The target is a hemerythrin domain-containing protein from Hyphomicrobiales.

Target sequence: MAVPPALPEAAAALADDPAALARHLVEHYHAPIRALFPELLALAERVETHHGDLPECPLGLSLVVGDLFNEVIEQFDRTEQVILPLVVAGQRAAAREPARALADAQAGVTARFAALGQLTGGFVPPAFACRTWRGLYEGLDRLSRDWNDQQRIGLALVSGIA

Starting binder sequence: GIKKAFEKHAKKIVKKFEKNDDPDVAEVFIEFFKKRFEVYIKNIRRLAEEDGELTPEEQYELEAEVKKVYDKVLKKLEEALAELKRRKRRR

Structure prediction before any mutation:
């Protein structure tokens, strides 16, 4: 039976081992995303400071990214501290209610990434953009894709799809 | 100047809002517009208070002008969001 395309290949290979999949989620998604956010926030602030007089400059973006960072950290904390321990202990039924509450918050984050995509023209900087501006948009684009992947892995852990 | 730049950015956000049919995304556009206004006000204050490029009178006048544009556009966007939500509820 083919593995559903909803999971990244490395995660799909771990589907039968909840503890290994949970470690994979934390190590390969949550930790790098946590590390990337402060870097992108700093880049957004620099772009706004240096290019704030240009009509192409996304003034306000750093504040939106900051709010997004705070929300993502809170969701990762709840996943790691509440949901994953229950799943790994074989107590998926106990994880159901916390996971349902988290799913609503996750939809909000997904909408924020979609809005960022529209506000940045699909994360395409202007032709004259400096390295900082290009790095910001490349990082936001990667962050958006990794968010979607980590969300699917988290859902698979809670639902028990193997 | 600053007012004209703010008006130009406000028009761009309105245009994107008008092309969007997802209320959750529309709410983020409004949030972005509010945050953009905050940045413009902070920049005006910096020019007056830290850089000395604006007198207190010039600062107050410019803030008031930007706020007039902000209030008008924000009301328009919030009304459009309410209409979008009403349309989506019929599903």
């Amino acid at each position: 039976m083919a593995v559903p395309p909803a999971l990244p290949e490395a995660a799909a290979a771990l589907a039968d081992d909840p503890a290994a999949l949970a470690r994979h989620l934390v190590e390969h998604y949550h930790a790098p995303i946590r590390a990337l956010f402060p870097e992108l926030l700093a880049l957004a602030e620099r772009v706004e400071t240096h290019h704030g007089d240009l009509p192409e400059c996304p003034l306000g973006l750093s504040l939106v990214v900051g709010d997004l960072f705070n929300e993502v950290i809170e969701q990762f904390d709840r996943t790691e501290q509440v949901i994953l321990p229950l799943v790994v202990a074989g107590q998926r039924a106990a994880a159901r209610e916390p996971a349902r509450a988290l799913a609503d918050a996750q939809a909000g984050v997904t909408a924020r990434f979609a809005a960022l995509g529209q506000l940045t023209g699909g994360f395409v900087p202007p032709a004259f953009a400096c390295r900082t501006w290009r790095g910001l948009y490349e990082g936001l684009d990667r962050l958006s894709r990794d968010w979607n992947d980590q969300q699917r892995i988290g859902l698979a852990l809670v639902s028990g799809i193997a | 100047g600053i007012k004209k730049a703010f008006e130009k950015h406000a028009k761009k956000i309105v245009k994107k809002f008008e092309k969007n049919d997802d209320p959750d995304v529309a709410e983020v556009f409004i949030e972005f517009f509010k945050k953009r206004f905050e940045v413009y006000i902070k920049n005006i204050r910096r020019l007056a208070e830290e850089d000395g490029e604006l007198t207190p009178e010039e600062q107050y006048e410019l803030e008031a002008e930007v706020k007039k544009v902000y209030d008008k556009v924000l009301k328009k966007l919030e009304e459009a969001l309410a209409e979008l939500k009403r349309r989506k509820r019929r599903r």

All structures here are computed rather than measured, so every effect on binding is a prediction.

## Variant 1

In the binder's second helix, Phe29 rests against target Ala115, Gln118 and Leu119, while Phe32 touches target Leu59, Gly60, Leu61, Val64 and Leu119. How does the starting design fare with F29K and F32M?

Result: The variant is far inferior by the score, and no reliable bound arrangement emerges. Both rings leave a largely nonpolar surface and a charge arrives, a likely cost that cannot be assigned to either mutation alone.

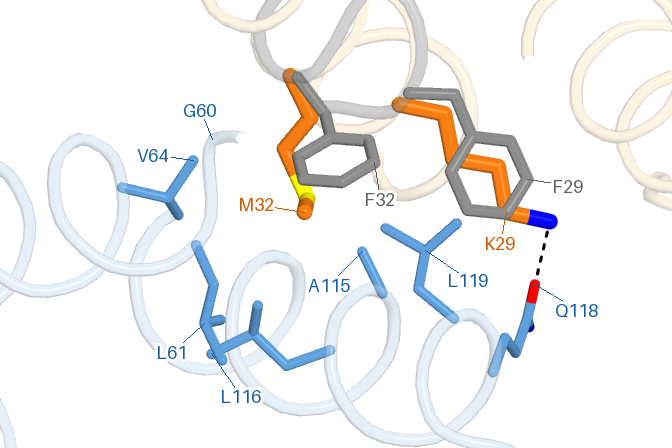
F29K and F32M near target Val64, Ala115 and Leu119, with old side chains gray, new ones orange and target residues blue. Only one of the repeated predictions is pictured each time, with dashes for its possible hydrogen bonds; a bond that most other predictions lack is treated as absent in the text.

## Variant 2

The starting design remains the running best, with both rings meeting at target Leu119. What follows from F29M and F32H?

Result: By the score, this pair is far inferior, and the binder's placement is again uncertain. Methionine is nonpolar but flexible, and histidine is a smaller, more polar ring, so together they may fill the surface poorly.

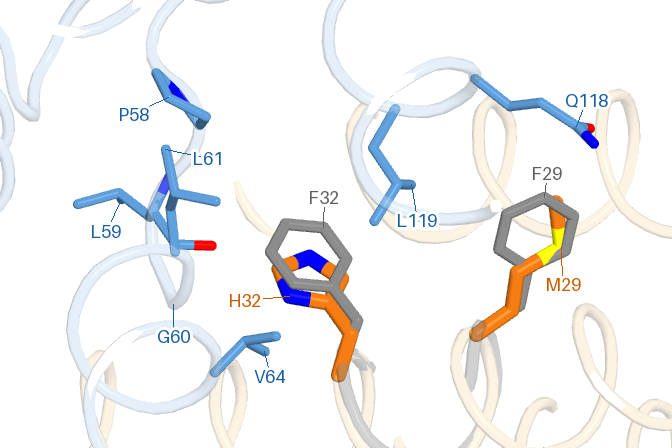
F29M and F32H, laid onto the earlier design's pose, near target Leu59, Val64 and Leu119.

## Variant 3

Binder Val25 lies one helical turn from Phe29, and both touch target Ala115. What is the effect of V25A with F29L?

Result: The score rates the variant far inferior, with no dependable docking. Shrinking two neighboring side chains probably leaves too little nonpolar surface against the target helix.

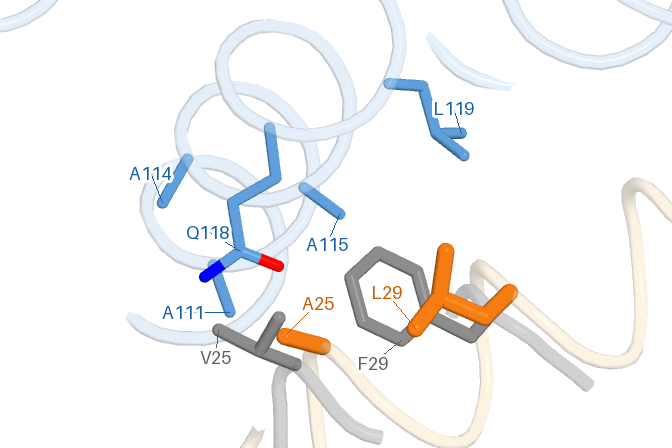
V25A and F29L beside target Ala115, Gln118 and Leu119.

## Variant 4

Binder Phe29 spans target Ala115, Gln118 and Leu119. What does F29L do with Val25 left in place?

Result: It is inferior by the score, and the binding geometry remains unresolved. Leucine keeps the nonpolar character, so the ring's size or flat shape seems to matter. The drop is smaller than in variant 3, suggesting that Val25 also contributes.

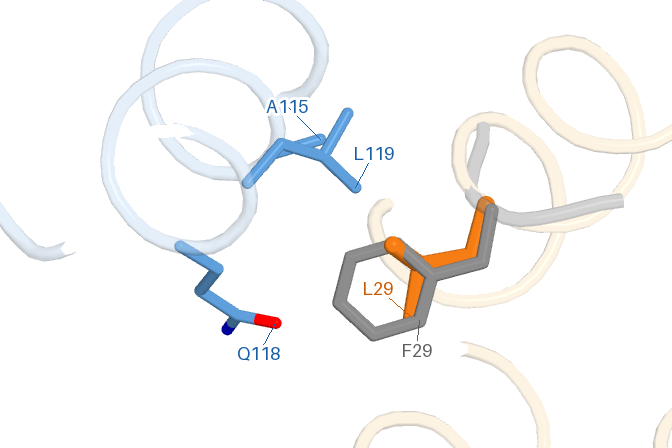
F29L facing target Ala115, Gln118 and Leu119.

## Variant 5

Ala5, in the binder's first helix, has no lasting contact with the target. How does A5L compare with the starting design?

Result: A5L is superior by the score and becomes the running best. Leu5 reaches Asp53 and Pro55 in a target loop. Binder His9 also gains hydrogen bonds to the backbone of target Leu54 and Pro55, and touches Leu59. The longer side chain probably helps seat this helix against the loop.

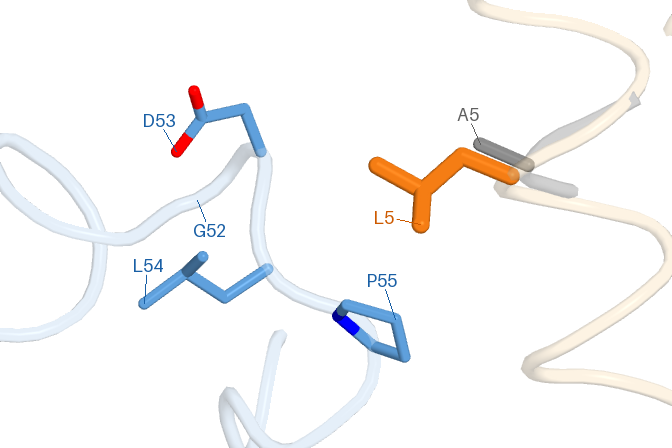
A5L beside target Asp53, Leu54 and Pro55.

## Variant 6

Arg86 sits in the binder's third helix and makes no persistent target contact. What happens when R86E reverses its charge?

Result: The two designs are about level by the score, and the mutation is not kept. Glu86 also stays clear of the target, which likely explains the indifference.

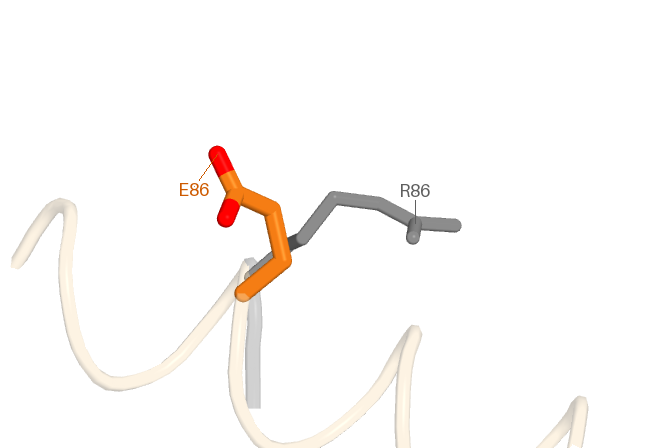
R86E, with no target residue close enough to be drawn.

## Variant 7

Glu31, in the binder's second helix, forms a salt bridge with target Arg112 but also lies near the like charge of target Asp67. What is the net effect of E31Q?

Result: The variant is inferior by the score, so Glu31 stays. Gln31 holds no stable target contact, and binder His9 loses its hydrogen bond to the backbone of target Leu54. The attraction to Arg112 apparently outweighs the repulsion from Asp67.

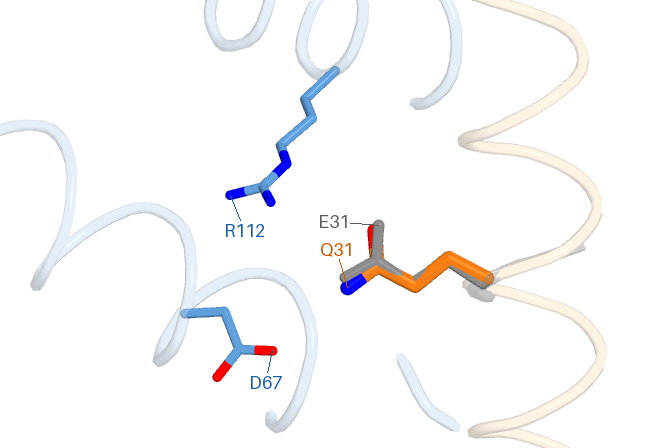
E31Q with target Asp67 and Arg112.

## Variant 8

Binder Phe32 lies between the target's Leu59 to Leu61 stretch, Val64 and Leu119. How does F32M perform as the only change to the running best?

Result: By the score it is far inferior, and the complex cannot be placed with confidence. Being nonpolar is evidently not enough here; methionine's flexible, unbranched chain may be the wrong shape.

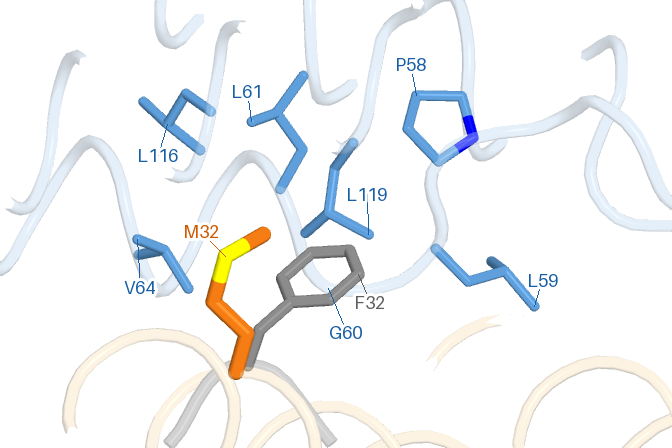
F32M among target Leu59, Leu61, Val64 and Leu119.

## Variant 9

Gly1, at the binder's tip, has no regular target contact, while Phe32 still touches target Leu59 to Leu61, Val64 and Leu119. What do G1S and F32I do together?

Result: The score is essentially unchanged, and neither mutation is carried forward. Ser1 stays off the target, and Ile32 retains only the contact with Leu119. A stiffer, branched side chain seems tolerable here, though the contacts do not explain why so much packing is lost without cost.

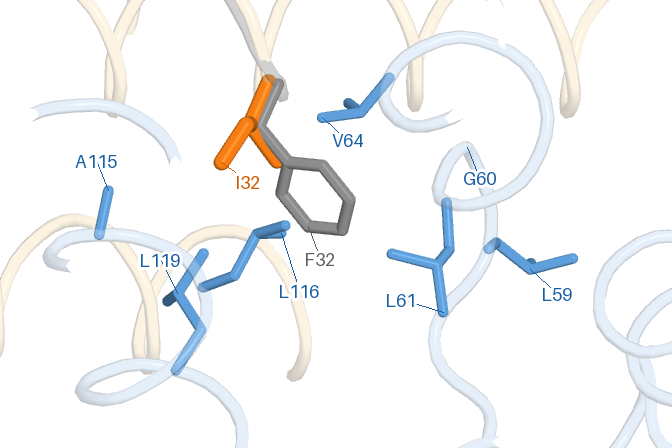
F32I near target Leu59, Val64 and Leu119.

## Variant 10

Binder His9 hydrogen bonds to the backbone of target Leu54 and Pro55 and lies against Pro55 and Leu59. Binder Val28 touches target Arg112 and Ala115. How do H9R and V28A fare?

Result: The pair is superior by the score, and both mutations join Leu5 in the running best. Arg9 hydrogen bonds to the backbone of target Gly52, Leu54 and Cys57 and still touches Leu59, while Ala28 keeps only Arg112. Binder Val39 gains contact with Leu59, whereas binder Lys12 loses a hydrogen bond to the Pro55 backbone and Lys16 stops packing against Gln118. Arginine's reach suits a loop's exposed carbonyls, and alanine may let the helices settle differently, but their contributions cannot be separated.

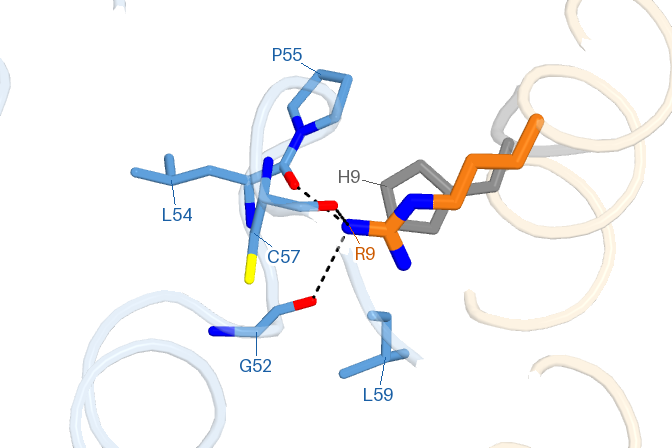
H9R along target Gly52, Leu54, Cys57 and Leu59.

## Variant 11

In the running best, binder Phe32 now contacts target Val64, Leu116 and Leu119. What does F32I do in this setting?

Result: Here it is superior by the score, and Ile32 enters the running best. It nestles against target Ala115, Leu116 and Leu119. Binder Ala28 gains target Ala111, while Lys16 loses its hydrogen bond to the Gln118 backbone. The contrast with variant 9 suggests that isoleucine's fit depends on its neighbors, perhaps the smaller residue at 28, although that variant also carried G1S.

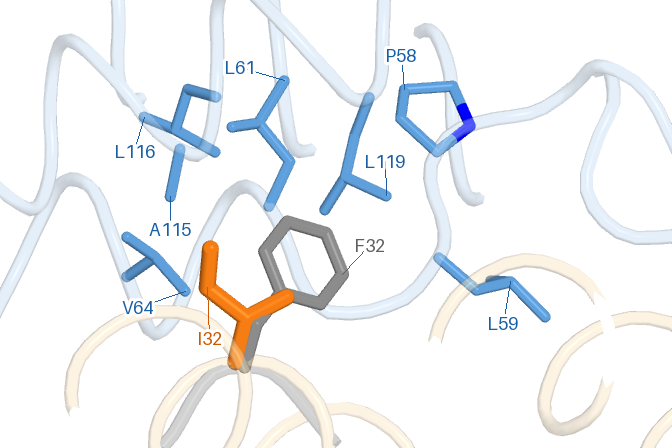
F32I among target Val64, Ala115, Leu116 and Leu119.

## Variant 12

Binder Phe29 continues to cover target Ala115, Gln118 and Leu119. What comes of F29D?

Result: The score marks it as far inferior, and no trustworthy bound structure is found. Aspartate removes the ring and offers a charge to a patch with no opposite charge, probably a double penalty.

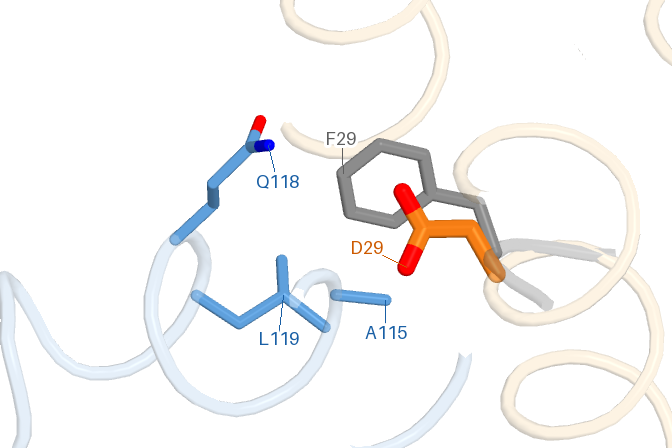
F29D, laid onto the earlier design's pose, by target Ala115, Gln118 and Leu119.

## Variant 13

Ile13, in the binder's first helix, shares target Leu119 with Phe29, which also touches Ala115 and Gln118. How does the running best respond to I13E and F29T?

Result: This variant is far inferior by the score. Glu13 only grazes Leu119, Thr29 only brushes Ala115 and Gln118, and binder Ile32 loses Leu119. New contacts do not compensate: binder Asn20 hydrogen bonds to Gln118, Val25 meets Ala114, and Ile32 meets Val64. The pair likely dismantles the nonpolar cluster around Leu119, though Glu13's own share is unknown.

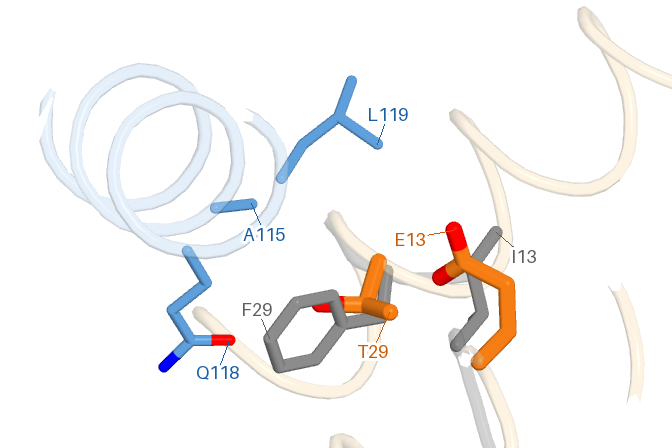
I13E and F29T around target Ala115, Gln118 and Leu119.

## Variant 14

Binder Arg86 still has no lasting target contact. Does R86E behave differently now that positions 9, 28 and 32 have changed?

Result: It is again about even by the score, and Arg86 is retained. Glu86 engages nothing on the target, consistent with a position outside the interface.

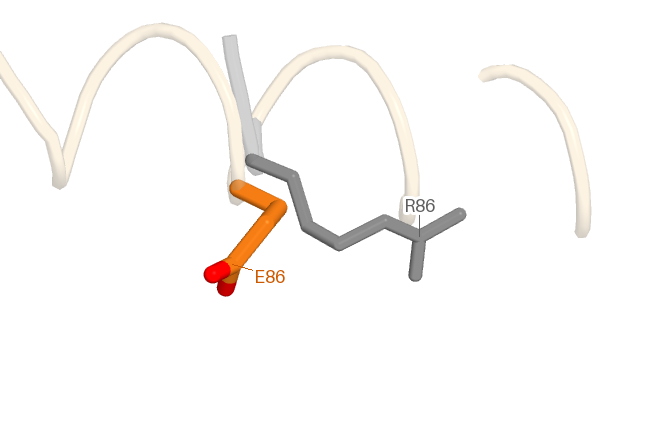
R86E, with no target residue near enough to show.

## Variant 15

Binder Ile32 sits against target Ala115, Leu116 and Leu119. What happens when I32V shortens it by one carbon?

Result: By the score, the variant is far inferior, so Ile32 stays. Val32 touches only Leu119. Valine keeps the branching but apparently lacks the reach to fill the space beside Ala115 and Leu116.

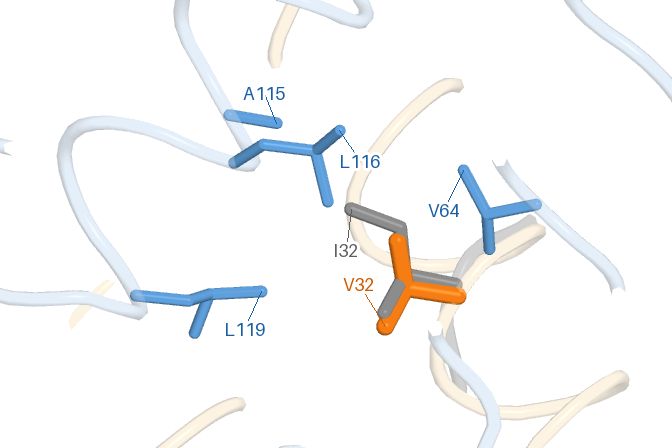
I32V facing target Ala115, Leu116 and Leu119.

## Variant 16

In the binder's second helix, Arg36 hydrogen bonds to the backbone of target Leu59, and Val39 touches target Leu59, Gly60 and Leu63. What is the outcome of R36A with V39A?

Result: The variant is superior by the score, and both mutations are kept. Ala36 just skims Leu59 and Gly60, and Ala39 retains Leu59. Binder Arg9 gives up its hydrogen bonds to Leu54 and Cys57 and its packing against Leu59, instead lying against Pro58 and bonding to the Leu59 backbone. Ile32 gains Val64. The smaller side chains may make room for Arg9 to take over Arg36's role, but neither mutation is tested alone.

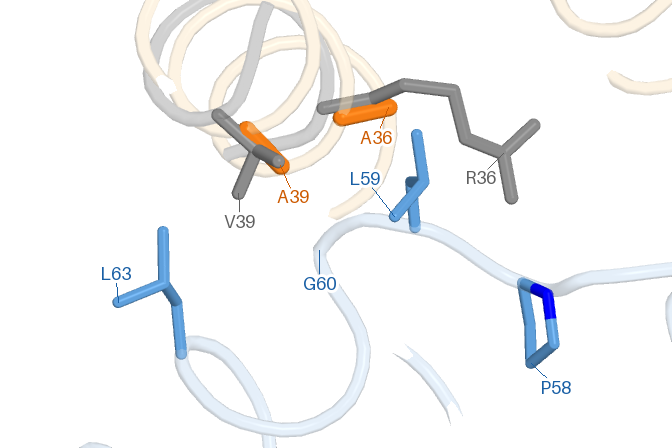
R36A and V39A beside target Pro58, Leu59, Gly60 and Leu63.

## What the predictions favor

Variant 16 is the best design overall, carrying A5L, H9R, V28A, F32I, R36A and V39A. It is far superior to the start by the score, and its interface is predicted with confidence.

Final binder sequence: GIKKLFEKRAKKIVKKFEKNDDPDVAEAFIEIFKKAFEAYIKNIRRLAEEDGELTPEEQYELEAEVKKVYDKVLKKLEEALAELKRRKRRR

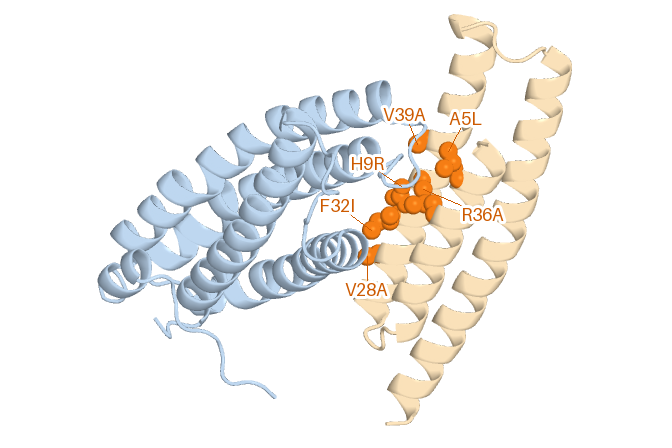
The whole final complex, with the target pale blue, the binder pale orange and the side chains that differ from the start as orange spheres.

The predictions favor a nonpolar cluster around target Ala115, Leu116 and Leu119. Binder position 29 does best with phenylalanine, and position 32, in the final setting, with the branching and reach of isoleucine. Ile13 and Val25 flank them, with Lys12 and Lys16 also meeting Leu119.

At the target loop from Asp53 to Leu59, the models favor leucine at binder position 5 and a long hydrogen bond donor, arginine, at 9. Alanine at 28, 36 and 39 is also favored, though each change is tested only in a pair.

Complementary charges appear useful at the edge. Binder Lys35 pairs with target Asp67, and glutamate is preferred to glutamine at 31, although its bridge to Arg112 is not among the final design's contacts.

The changes to avoid are smaller or charged replacements for Phe29, methionine or valine at 32, and polar substitutions that uncover target Leu119. Reversing the charge at distant position 86 is predicted to make little difference.